A phenylalanine, the only aromatic residue at this site, sits in a helical stretch of the target, a PepSY domain-containing protein from Acidobacteriaceae. The binder is a nanobody, numbered sequentially along its chain. All structures and binding outcomes here are computed predictions, with no experimental measurement behind them.

Target sequence: MKKLVVPTVLMLASSVACYADADKKITEAQLPAAVRATAQRETSGAMVKGYLTEIERGARVYEVETMVSGHSRDLQISADGTLTEVEEEVPFDRLSASVKAGLMAKAKDAKIVKVESLTKRGKLVAYEGSTVKGSHHGEVQVGPDGQPLSHEE

Starting nanobody: DVQLVESGGGLVQAGGSLRLSCAASGFTFRILAAYWGRQAPGKGREWVSGIIIKDGDKAYASSVKGRFTISRDNAKNTLYLQMNNLKPEDTALYYCVKLVILYDEEVGGKVLENYWGQGTQVTVSS

At the start, the binder's CDR3 loop lies against target F92, K100, M104 and the strand from K111 to V113. Binder R30 and R45 form salt bridges with target D93 and D109. Every change below is in the binder, and each variant is built on and compared with the best design so far.

Problem. What do L99Y and L112V, both in CDR3, do to the starting design?

Solution. The variant is predicted to bind more weakly and is dropped. L99 packs against target K100 and M104, while L112 touches target F92 and I112 and pairs backbones with I112. Tyrosine may crowd the first spot and valine may underfill the second, but the model finds no reliable placement to show which matters.

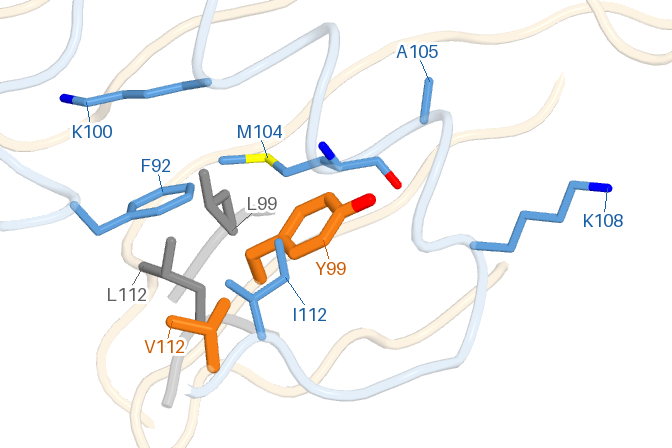
L99Y and L112V near target F92, K100, M104 and I112, with old side chains gray, new ones orange and target residues blue. These views use one predicted model apiece and draw its polar contacts as dashes; the discussion ignores those that don't recur across predictions.

Problem. How does I52N in CDR2 fare?

Solution. Predicted affinity rises sharply, and the change is kept. Isoleucine only packs against target A97. Asparagine keeps that contact and adds hydrogen bonds to target K100 and the backbone of L95, so its amide probably satisfies polar groups that a hydrocarbon cannot. Elsewhere, binder L32 reaches target F92, though binder L112 loses its packing against target I112.

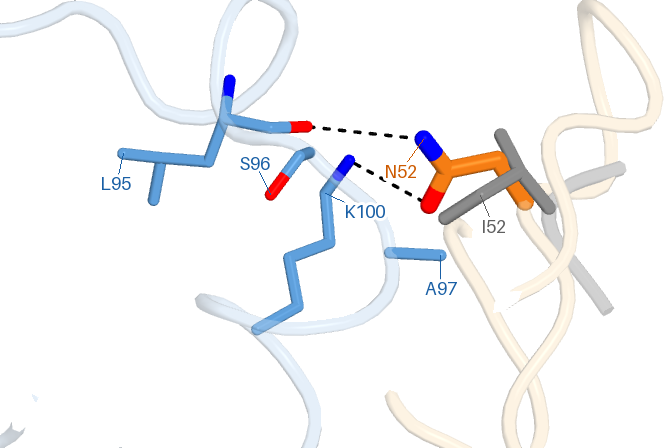
I52N beside target L95, S96, A97 and K100.

Problem. What follows from E113Y and N114P at the end of CDR3?

Solution. This variant is predicted to bind more tightly, and both changes carry forward. E113 rests against target K111, whereas tyrosine finds no lasting contact. Proline keeps N114's packing on target M104 but gives up hydrogen bonds to the backbones of M104 and K108. Meanwhile, binder Y35 gains a hydrogen bond to the target's A97 backbone, and binder V107 reaches target V132. Proline may stiffen the loop helpfully, but neither change is tested alone.

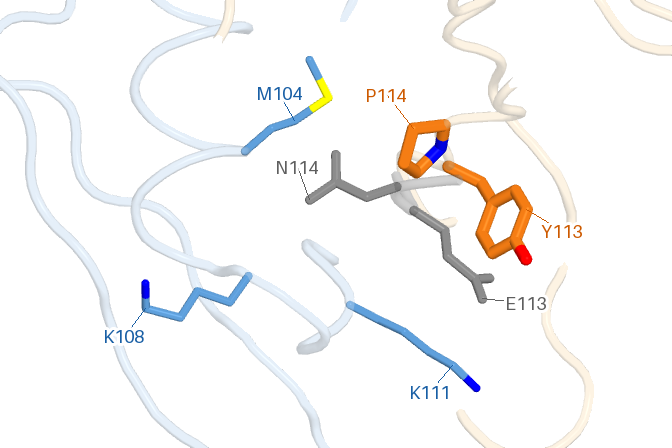
E113Y and N114P with target M104, K108 and K111.

Problem. What happens with L99G and D104W in CDR3?

Solution. The variant scores far below the best design so far, and no convincing complex emerges. Glycine removes the side chain that packs on target K100 and M104, and tryptophan cannot make D104's salt bridge with target K111. Either loss could be responsible.

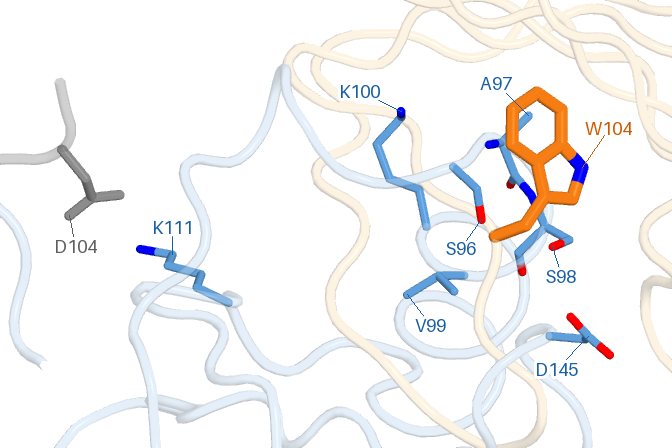
D104W, with the variant laid onto the earlier design's pose, shown with target residues including K100 and K111.

Problem. How does the model judge R30Y in CDR1 together with D57R in CDR2?

Solution. The variant is much less likely to bind, by the model, which cannot place it with confidence. R30 forms a salt bridge with target D93, and D57 touches target S96 and hydrogen-bonds to the A97 backbone. Tyrosine lacks the charge for the first role. Arginine is probably ill suited to the second, since the start of a helix tends to favor hydrogen-bond acceptors.

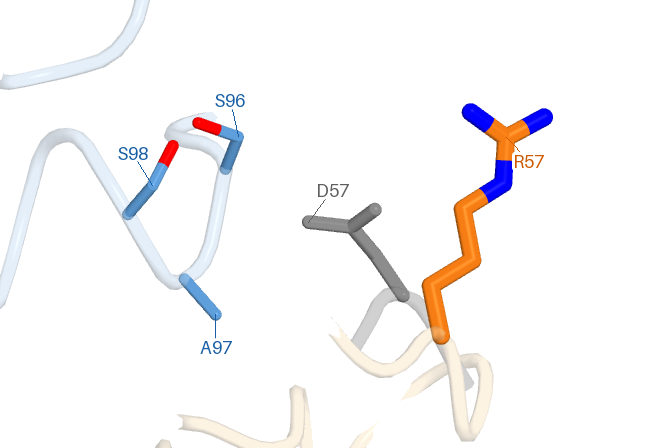
D57R beside target S96, A97 and S98.

Problem. What is the effect of G50Y in CDR2 with L99K in CDR3?

Solution. Predicted affinity falls steeply, and the binding position becomes uncertain. G50 only grazes target A97 and may leave no room for a ring. Lysine at 99 would put a positive charge where leucine meets target K100 and M104, another plausible cost.

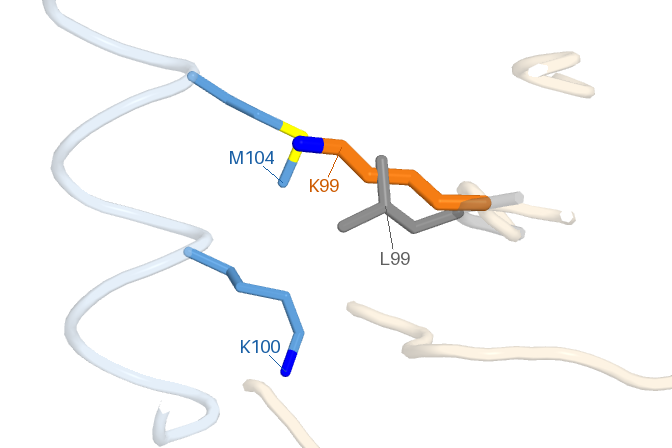
L99K near target K100 and M104, with the variant laid onto the earlier design's pose.

Problem. Y35W in CDR1 and D104E in CDR3 each keep the side chain's general character. What results?

Solution. The variant is predicted to bind far more weakly. Glutamate preserves the packing and salt bridge with target K111. Tryptophan keeps Y35's contacts with target A101 and M104 and adds K100, but loses the hydrogen bond to the A97 backbone. Binder D57 also loses its bond to that backbone, and binder A59 leaves target A97 and S98. The larger ring may push CDR2 away, although D104E cannot be cleared.

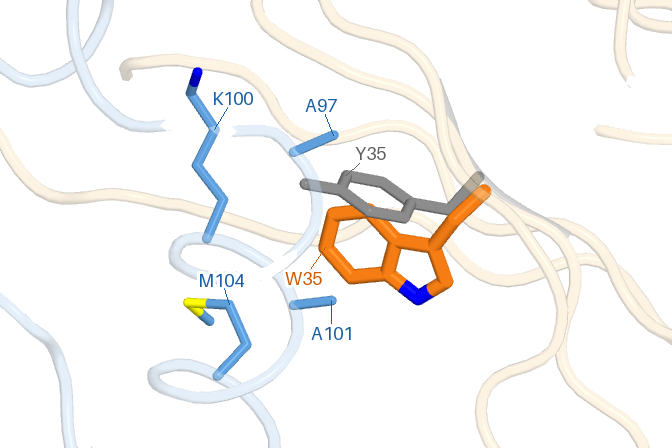
Y35W against target A97, K100, A101 and M104.

Problem. Where do N52S in CDR2 and L99R in CDR3 lead?

Solution. They score far below the best design so far, leaving no dependable model of the complex. Serine may be too short to bridge target L95 and K100 as asparagine does, and arginine brings positive charge toward K100. All four replacements of L99 so far accompany lower predicted affinity, though each comes with a second change.

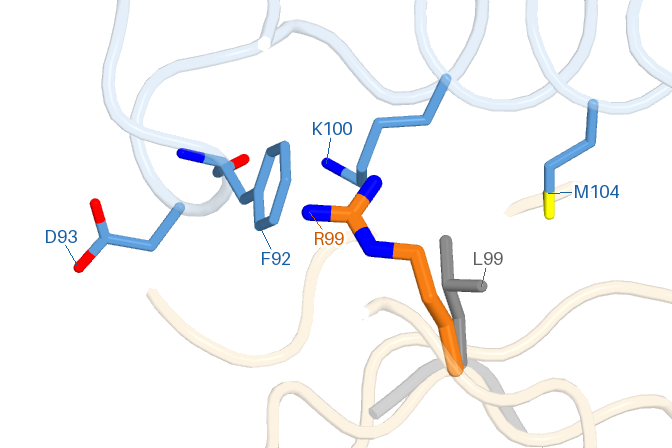
L99R near target F92, D93, K100 and M104, with the variant laid onto the earlier design's pose.

Problem. What do N52D in CDR2 and L102Y in CDR3 do?

Solution. Predicted affinity is about unchanged, and the variant is not adopted. Aspartate trades asparagine's hydrogen bonds and A97 packing for a salt bridge with target K100. Tyrosine just brushes target K111, where leucine has no stable contact. The charge pair may make up for the lost bonds, or the two changes may offset each other.

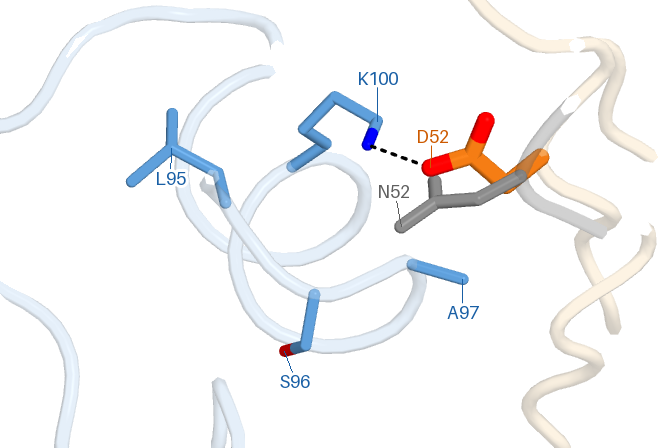
N52D beside target L95, S96, A97 and K100.

Problem. What comes of shortening a CDR3 side chain with I101V?

Solution. The variant scores about level with the best design so far, which stays in place. Both residues pack against target F92, suggesting that isoleucine's extra carbon adds little.

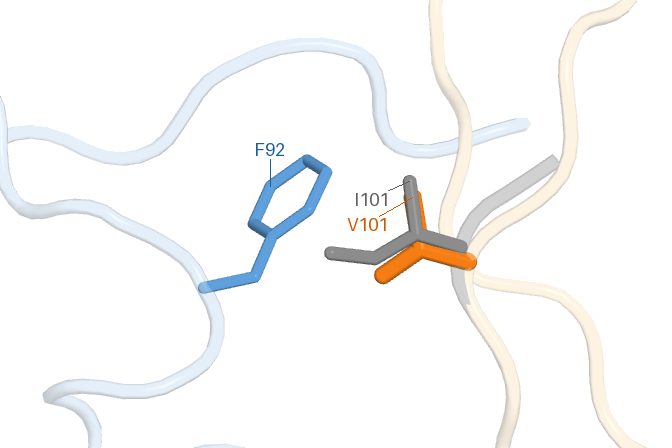
I101V next to target F92.

Problem. How do E106I and L112G in CDR3 perform?

Solution. Binding is much less likely, by the model, and no trustworthy arrangement is found. E106 makes only glancing contact with target K111. L112 packs on target F92 and I112 and pairs backbones with I112, so glycine would remove a hydrophobic side chain and could loosen that pairing. This fits the earlier variant containing L112V, but E106I may contribute.

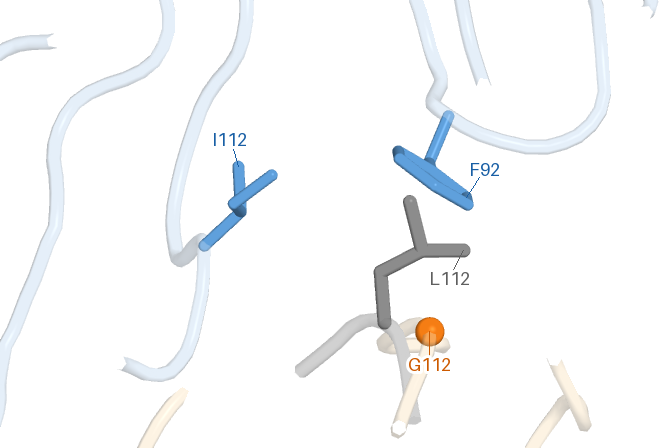
L112G beside target F92 and I112.

Problem. What does D57A in CDR2 do alone?

Solution. The variant is predicted to bind more weakly and is set aside. Aspartate touches target S96 and hydrogen-bonds to the A97 backbone, while alanine holds no contact. Binder Y35 gains a bond to the target's A101 backbone, apparently too little to compensate. This single change supports the value of an acceptor at the start of the helix.

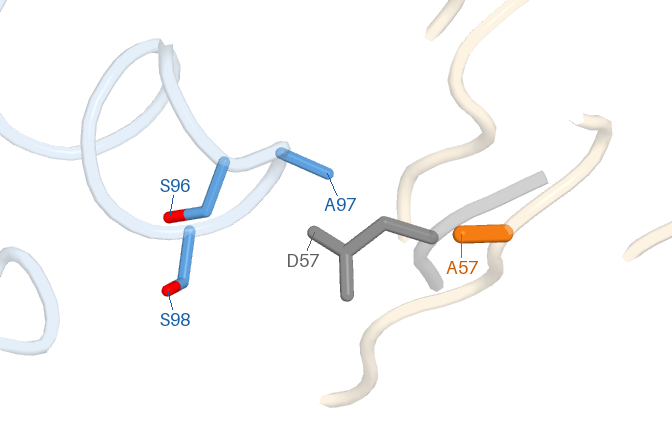
D57A near target S96, A97 and S98.

Problem. What is the result of N52F and A59V, both in CDR2?

Solution. Predicted affinity drops a long way. Phenylalanine packs against target S96, A97 and K100 but cannot make asparagine's hydrogen bonds. Valine retains alanine's contact with target A97 and loses S98, and binder D57's backbone-directed bond disappears. Added bulk seems a poor substitute for these polar contacts, though the two changes cannot be separated.

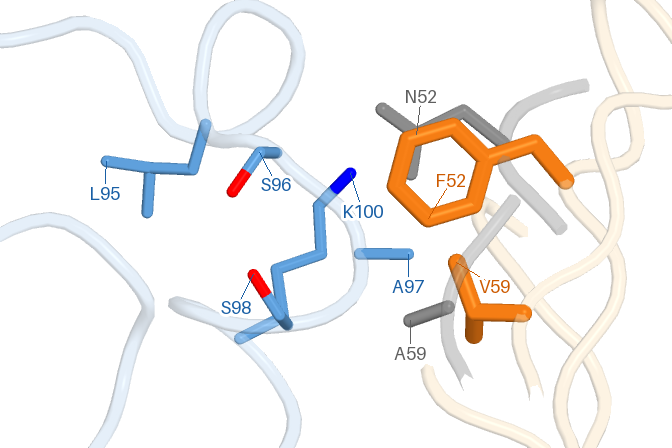
N52F and A59V with target L95, S96, A97, S98 and K100.

Problem. How does A34S in CDR1 fare with L102Y in CDR3?

Solution. The variant scores above the best design so far, and both changes are kept. Neither alanine nor serine at 34 holds a target contact, and Y102 again only skims target K111. Binder Y35 gains a hydrogen bond to the target's A101 backbone and binder Y113 settles against target A110 and K111, while binder L99 loses target M104. The benefit may be indirect, since the changed residues' own contacts do not explain it.

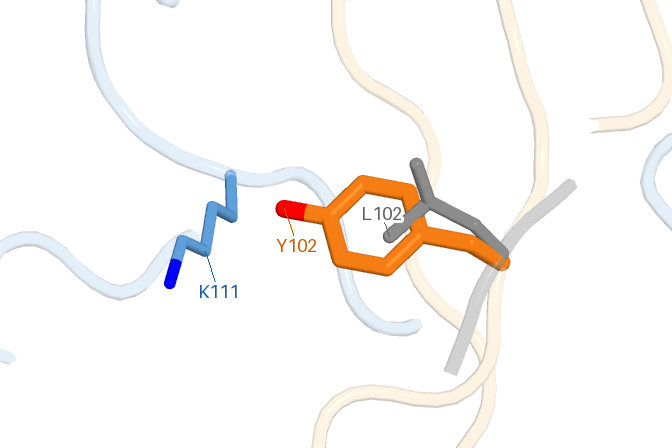
L102Y beside target K111.

Problem. What does K58T in CDR2 do?

Solution. Predicted affinity holds roughly steady, and the change is not retained. Lysine and threonine both make only marginal contact with target A97, so this side chain probably matters little.

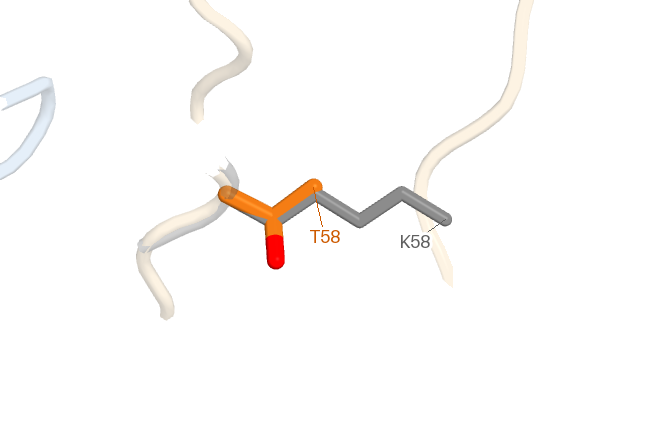
K58T, with no target residue close enough to be drawn.

The best design overall carries A34S, I52N, L102Y, E113Y and N114P. It is predicted to bind far more tightly than the start, with a confidently modelled interface.

Final nanobody: DVQLVESGGGLVQAGGSLRLSCAASGFTFRILASYWGRQAPGKGREWVSGINIKDGDKAYASSVKGRFTISRDNAKNTLYLQMNNLKPEDTALYYCVKLVIYYDEEVGGKVLYPYWGQGTQVTVSS

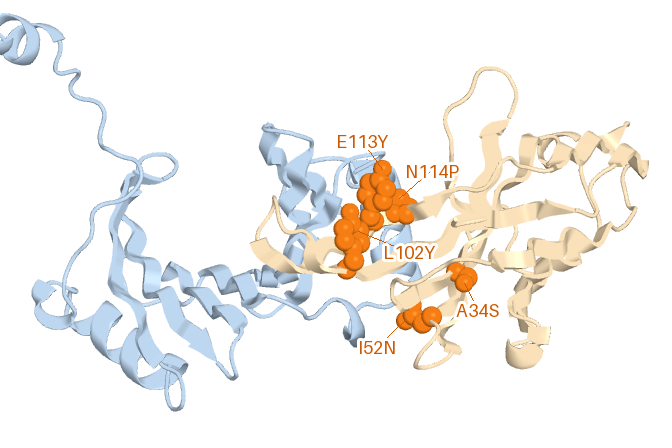
The whole final complex, with the target pale blue, the binder pale orange and side chains that differ from the start as orange spheres.

The predictions favor polar partners around target L95 to K100. The clearest evidence is for binder N52, which bonds to the L95 backbone and K100, and binder D57, which bonds to the A97 backbone. Aspartate may also serve at 52. Binder Y35 adds bonds to the target's A97 and A101 backbones.

They also favor hydrophobic packing, with binder L32, I101 or V101, and L112 on target F92, binder L99 on target K100, and binder P114 on target M104. Binder L112 pairs backbones with target I112, binder Y113 lies along target D109 to K111, and binder R30 and D104 supply opposite charges for target D93 and K111.

Avoid a purely hydrophobic residue at binder position 52 or the loss of the acceptor at 57. On the less certain evidence of paired changes, the predictions also disfavor replacing L99, shrinking L112, removing either salt bridge, and adding bulk at binder positions 35, 50 and 59.